A nanobody against an ABM domain protein from Dacrymycetaceae

The target was an ABM domain-containing protein from the fungal family Dacrymycetaceae. The site was a helical surface and the strand beside it, where exposed hydrophobic side chains lay among charged ones.

Target sequence: MASNPSEIKGTSIHLIAQMTAKPGQAEAILKHLKNVQVNAHSDNEPGCNRYDVVRYEDHFAVIENYSTQGDVDIHMASEQFKAFAAEVESLTVPGTFILKFFGET

Starting nanobody: QVKLEESGGGLVQAGRSLRLSCAASEHMDSFLFIGWFRQAPGKERESVAVIFIRDGSTSYADSVKGRFTISRDNAKKTLYLQMNSLKPEDTAVYYCAALVLRREAQLSWGQGTQVTVSS

Modelled complex:
């Protein structure tokens, strides 16, 4: 298994983000994730091939794909992602915000 | 997981300054962000200041802008928080936390350092 995204060789990078909303915070998380999605689908992120926000009750996941590590870096430096990251502790149940990186099979 | 250890807290009069330090067990080059959080009695933990490692940008809570400065020393694996013009409402346990980019990445937390600001 890869210990960070730079260890994923010869392939696009898949990312699964997961989080559980604190009581009453699900809509705030959704607003943030939609803002990130709009930018990810725009010309600001030409290397973002997928950004799908999915939800069950207070549980969210984002299914993502990037062509290169540089494209992941662009995504995580976006103002929308940083705005969410600055609030993630106040919006999510402790220990539930998790990012998992995968290569293709 | 990365180990984080805070220091520099204490009792200080309002209007004075303190500098907090956070020692990390590894270099920060693989971190997405590292920052300071605080929890006052009876309140939820809140973000105070964060550095995003790849572009060096910072984010501050509105309540501390202009008074607190976050910085780091990569060679020493240390994060700092300079807290100027302290107010009684800054009284809290201050925590260092980081998101380290690994196959599975989630927040790692220190044990905290108490800051008490007296009138």

All structures and effects on binding described here were predicted by computer, and none was measured in the laboratory. Residues are numbered sequentially along each chain, without an antibody numbering scheme.

At the start, L32 in the binder's CDR1 lay against target M76 and F81, and binder F33 covered target A85. In CDR2, F52 rested on target K82 and A85, R54 paired with target D73, and D55 and S57 held target K82. CDR3 ran along the strand, with backbone hydrogen bonds from its R103 and A105 to target F101 and L99. From the framework, E44 paired with target K22, while R45 and W109 met target E89. This design was the first reference, meaning the best so far, on which each round was built and against which it was judged.

Round 1 made the change L107->F in CDR3, and the model found the variant less likely to bind. The leucine had only grazed target V88 and E89. A ring might have reached further, but the variant could not be placed reliably on the target, so no contacts explain the loss.

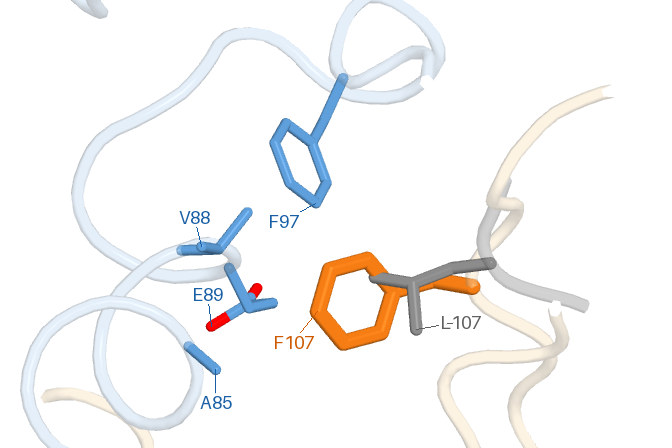
Binder L107->F near target A85, V88, E89 and F97, with the old side chain gray, the new one orange and target residues blue. Each close-up shows one of several predicted models, with close polar atoms joined by dashes; the text follows the consensus of the predictions, so the two can differ.

Round 2 tried F33->L in CDR1, which made binding far less likely in the prediction. The phenylalanine had covered target A85, and with leucine no dependable arrangement emerged. In this background the smaller side chain may have left that patch of helix poorly covered.

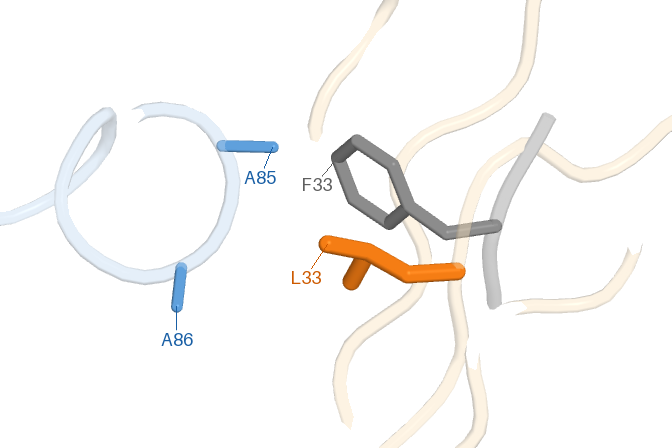
Binder F33->L beside target A85 and A86.

With S57->L in CDR2, round 3 gave a design far less likely to bind, by the model. The serine had hydrogen-bonded to target K82, which a leucine side chain cannot do. The variant had no clear pose, but putting hydrocarbon beside a charged amine is a plausible cause.

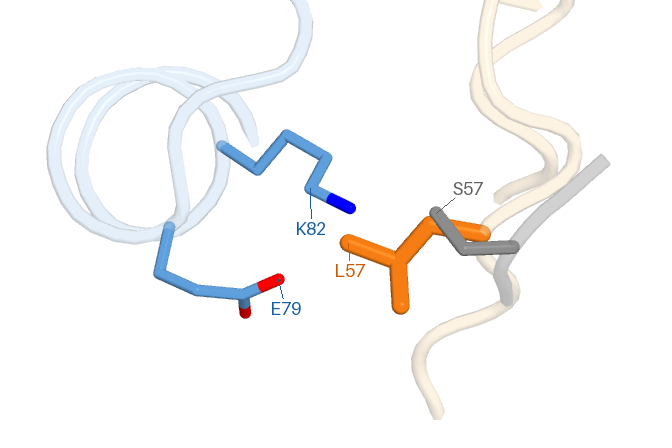
Binder S57->L, laid onto the earlier pose, with target E79 and K82.

Round 4 introduced Q106->R in CDR3, and the modelled likelihood of binding rose. Like the glutamine, the arginine lay against target I98, but it also hydrogen-bonded to the backbone of target G95, and binder R102 gained contact with target S3. The longer reach probably helped secure the loop. This became the reference.

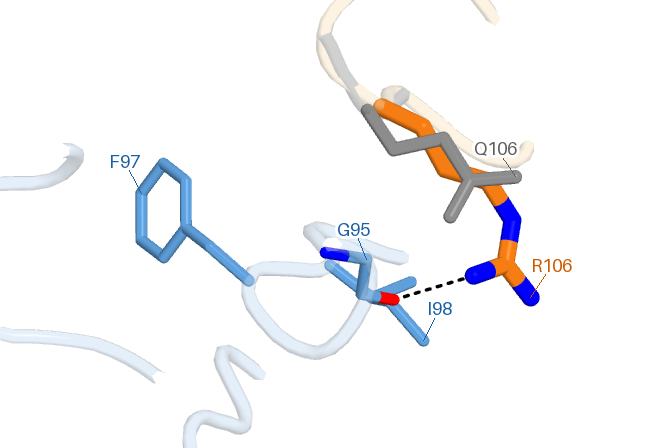
Binder Q106->R with target G95, F97 and I98.

Round 5 combined F33->L, D55->G and R102->S, and was predicted to be far less likely to bind. The changes removed the ring over target A85, the carboxylate paired with target K82 and the arginine against target S3. No reliable complex formed in the model, and the loss cannot be assigned to any single change.

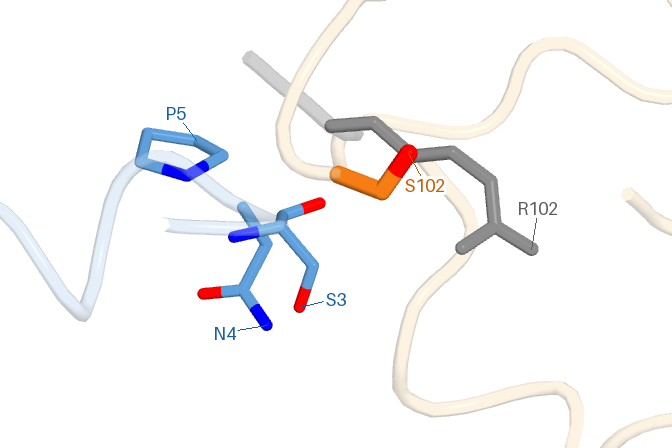
Binder R102->S, laid onto the earlier pose, near target S3, N4 and P5.

In round 6, R54->K in CDR2 made the nanobody more likely to bind, by the model. Arginine and lysine both lay against target D73 and formed a salt bridge with it, so the contacts do not explain the gain. The new reference carried K54 together with R106.

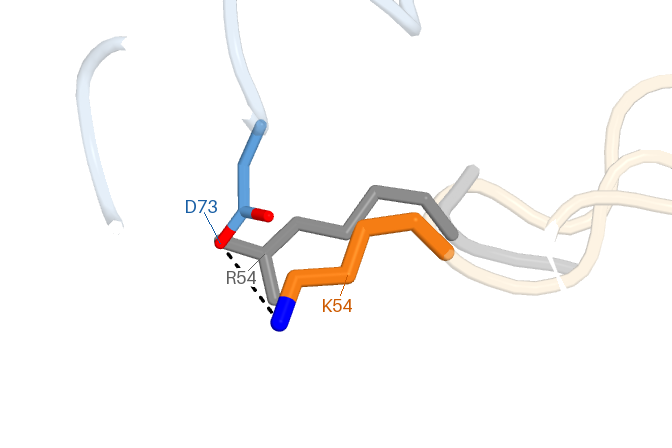
Binder R54->K facing target D73.

Round 7 tested F52->W in CDR2, and the computed chance of binding fell. Tryptophan still covered target K82 and A85, but binder F33 came off target A85, binder L101 left target M76, and framework F37 lost a contact it had by then with target E89. The larger ring may have displaced its neighbours in this background.

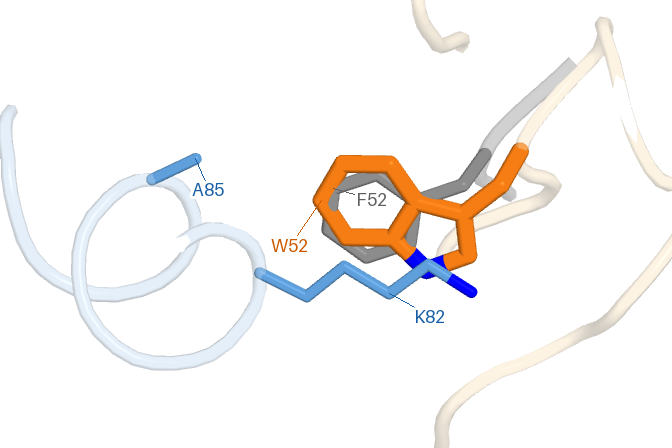
Binder F52->W over target K82 and A85.

Round 8 brought together F52->Y, L101->N and L107->K, which the model judged far less likely to bind. Binder L101 had sat against target M76 and F101, a hydrophobic setting that should suit asparagine poorly. The added hydroxyl at 52 or the charge at 107, where leucine had no lasting contact, could also have mattered, and no trustworthy pose was available to inspect.

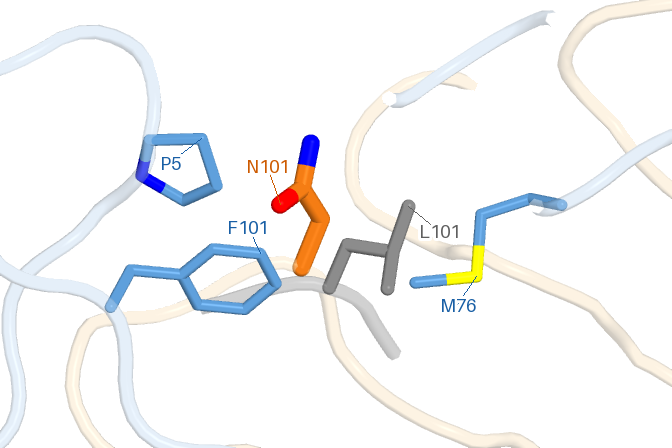
Binder L101->N among target P5, M76 and F101.

The changes in round 9 were F52->R, R106->F and L107->V, and predicted binding became far less likely. The variant found no settled position. Arginine at 52 would bring a positive charge close to target K82, and phenylalanine at 106 could not keep the hydrogen bond to target G95, though neither effect was tested separately.

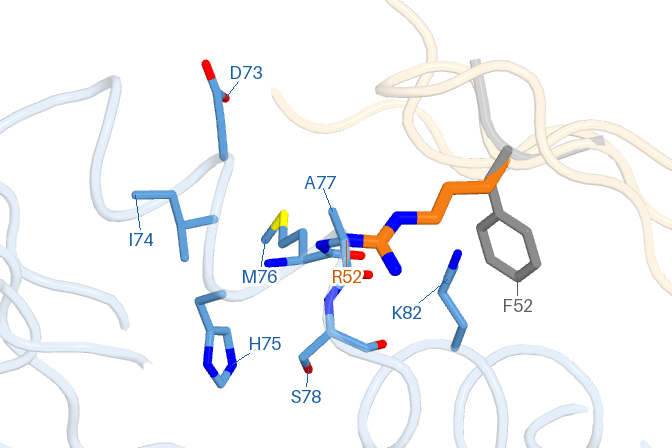
Binder F52->R, laid onto the earlier pose, with target D73 through S78 and K82.

Round 10 joined F33->L, A105->S and L107->F, and the result was far more likely to bind, by the model. Binder L33 still covered target A85. S105 kept the backbone hydrogen bond to target L99 and now also nestled against that residue. F107 settled onto target V88, E89 and F97, spanning the helix and the approach to the strand, where leucine had made no lasting contact.

Elsewhere, binder L99 met target F97, and framework S47 hydrogen-bonded to the backbone of target A86 and, through its own backbone, to target S90. Binder F37 left target E89, and R106 lost its bond to target G95. F33->L and L107->F had each been unfavourable alone in the starting design, so their effects appear to depend on the surrounding sequence. Perhaps the smaller residue at 33 made room for the ring at 107. All three changes passed into the reference.

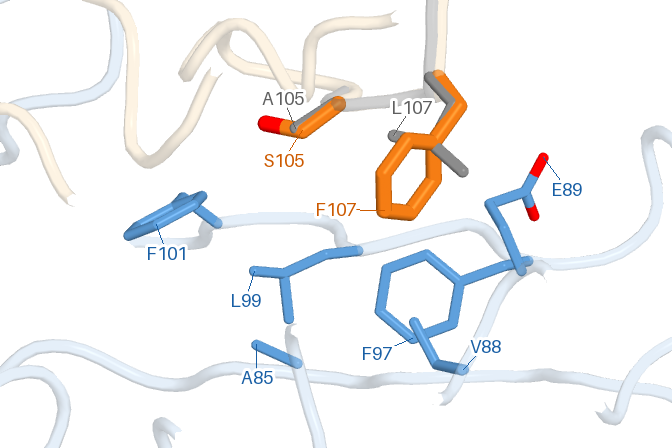
Binder A105->S and L107->F with target A85, V88, E89, F97, L99 and F101.

Round 11 made the change M28->F in CDR1, leaving the design about as likely to bind in the model. Neither side chain kept in touch with the target, which fits the lack of effect, and the reference retained methionine.

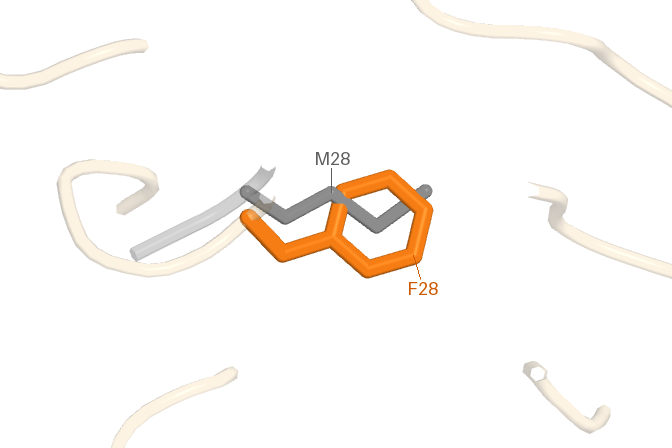
Binder M28->F, with no target residue close enough to be drawn.

Round 12 was the reversal S105->A, which the model rated less likely to bind. The backbone hydrogen bond to target L99 survived, but the close packing against it did not, and a new backbone bond between binder R103 and target S3 evidently did not compensate. This isolated a contribution from the serine, probably a snugger fit along the strand, and S105 stayed.

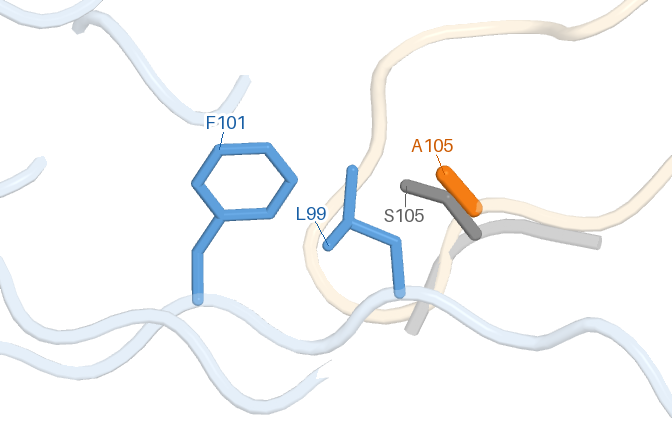
Binder S105->A beside target L99 and F101.

For round 13, L33->I, L99->R and R103->D together made binding far less likely, as computed. Binder L99 had rested on target F97, so arginine put a charge into a hydrophobic contact. Isoleucine altered the shape over target A85, and aspartate reversed the charge of a residue whose backbone paired with target F101. With no credible pose, their shares remained unknown.

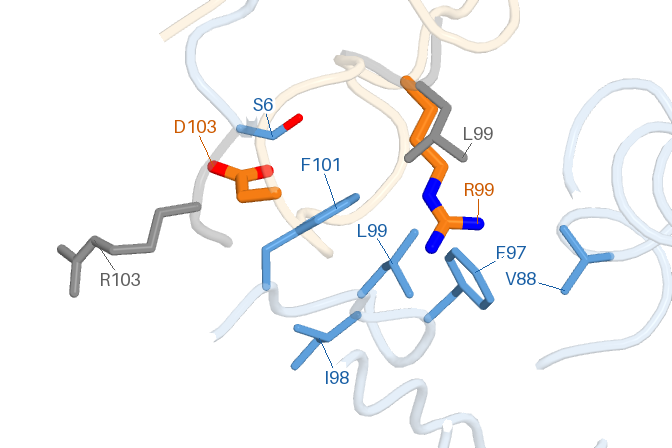
Binder R103->D and L99->R, laid onto the earlier pose, near target S6, V88, F97, I98, L99 and F101.

Round 14 applied S57->I, R106->G and F107->V, and the variant was far less likely to bind, according to the model. It gave up the hydroxyl bonded to target K82, the side chain lying on target I98 and the ring spanning target V88, E89 and F97. Any of these losses might explain why it could not be placed with confidence.

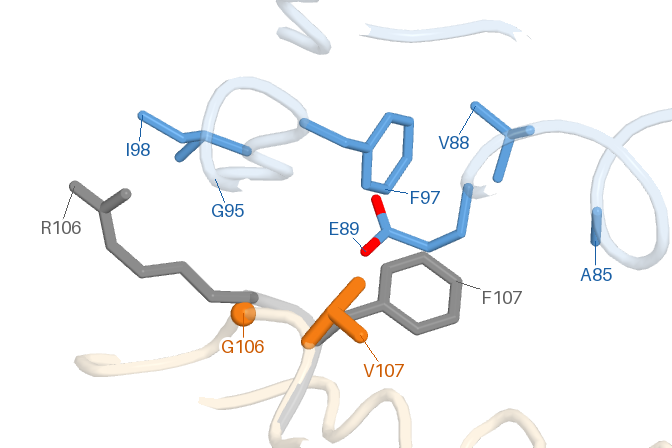
Binder F107->V and R106->G, laid onto the earlier pose, with target A85, V88, E89, G95, F97 and I98.

Round 15 returned to F52->W, and this time the predicted likelihood of binding was about unchanged. Either ring covered target K82 and A85. Binder S47 lost its hydrogen bonds to target A86 and S90, while R106 regained its bond to target G95. Leucine at binder 33 may have left more room than there was in round 7, but with no clear gain the reference kept F52.

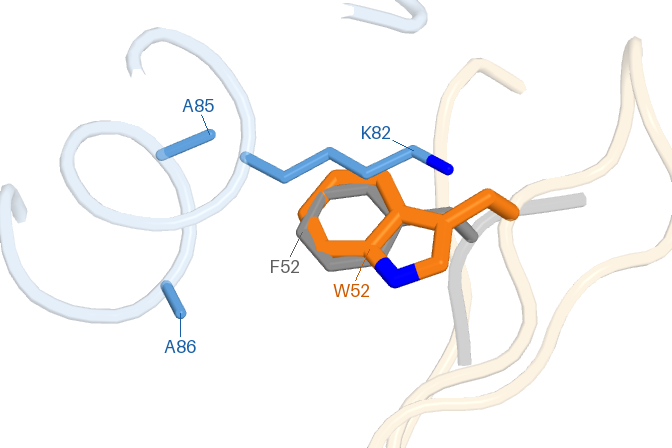
Binder F52->W with target K82, A85 and A86.

Round 16 grouped L32->F, L33->F and S57->Q, giving a nanobody less likely to bind in the model. F32 still lay on target M76 and F81, and Q57 still hydrogen-bonded to target K82. However, binder F33 sat on target A86 instead of A85, binder F52 also left A85, and S47 lost its hydrogen bonds. New bonds from the binder's R45 backbone to target S90 and from R106 to target G95 did not make up the difference. The added bulk may have shifted the binder along the helix.

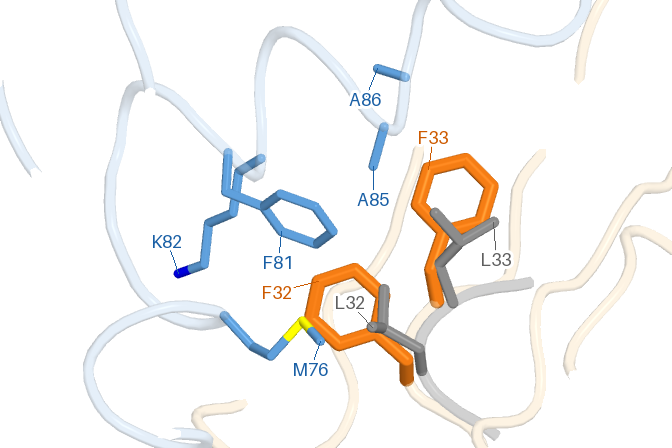
Binder L32->F and L33->F against target M76, F81, K82, A85 and A86.

In round 17, L32->P lowered the modelled likelihood of binding. Proline kept the contact with target M76 but no longer reached F81. Binder F52 also came off target A85, and binder L99 off target F97, suggesting that the shorter, more rigid residue disturbed the seating beyond CDR1.

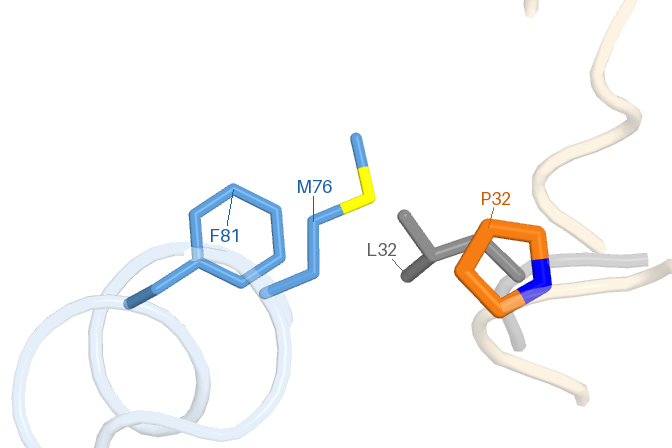
Binder L32->P beside target M76 and F81.

The best design overall was the one from round 10, carrying F33->L, R54->K, A105->S, Q106->R and L107->F. By the model it was far more likely to bind than the start, and its interface was predicted with confidence.

Final nanobody: QVKLEESGGGLVQAGRSLRLSCAASEHMDSFLLIGWFRQAPGKERESVAVIFIKDGSTSYADSVKGRFTISRDNAKKTLYLQMNSLKPEDTAVYYCAALVLRRESRFSWGQGTQVTVSS

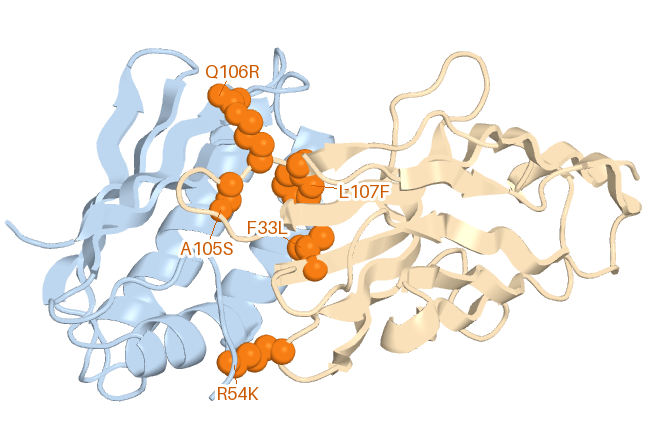
The final complex, with the target pale blue, the binder pale orange and the side chains that differ from the start as orange spheres.

The predictions favour a binder whose CDR3 pairs with the target strand through the backbone of positions 103 and 105, with serine preferred over alanine at 105 and arginine over glutamine at 106, against target I98. Around that pairing they favour hydrophobic cover, with binder L101 on target M76 and F101, binder L99 on target F97, and L32 on target M76 and F81. Phenylalanine at 107, over target V88, E89 and F97, and leucine at 33, over target A85, were favoured as a set with S105, although neither helped alone.

On the helical side, the favoured binder has phenylalanine at 52, lysine at 54 facing target D73, and aspartate at 55 and serine at 57 around target K82, with framework E44, S47 and W109 completing the interface. The predictions argue against leucine at 57 and proline at 32, and show no benefit from a larger ring at 52. Less certainly, since the changes came in groups, they also argue against adding bulk at 32 and 33, trimming 106 and 107, or placing polar or charged side chains at binder positions 52, 99 and 101.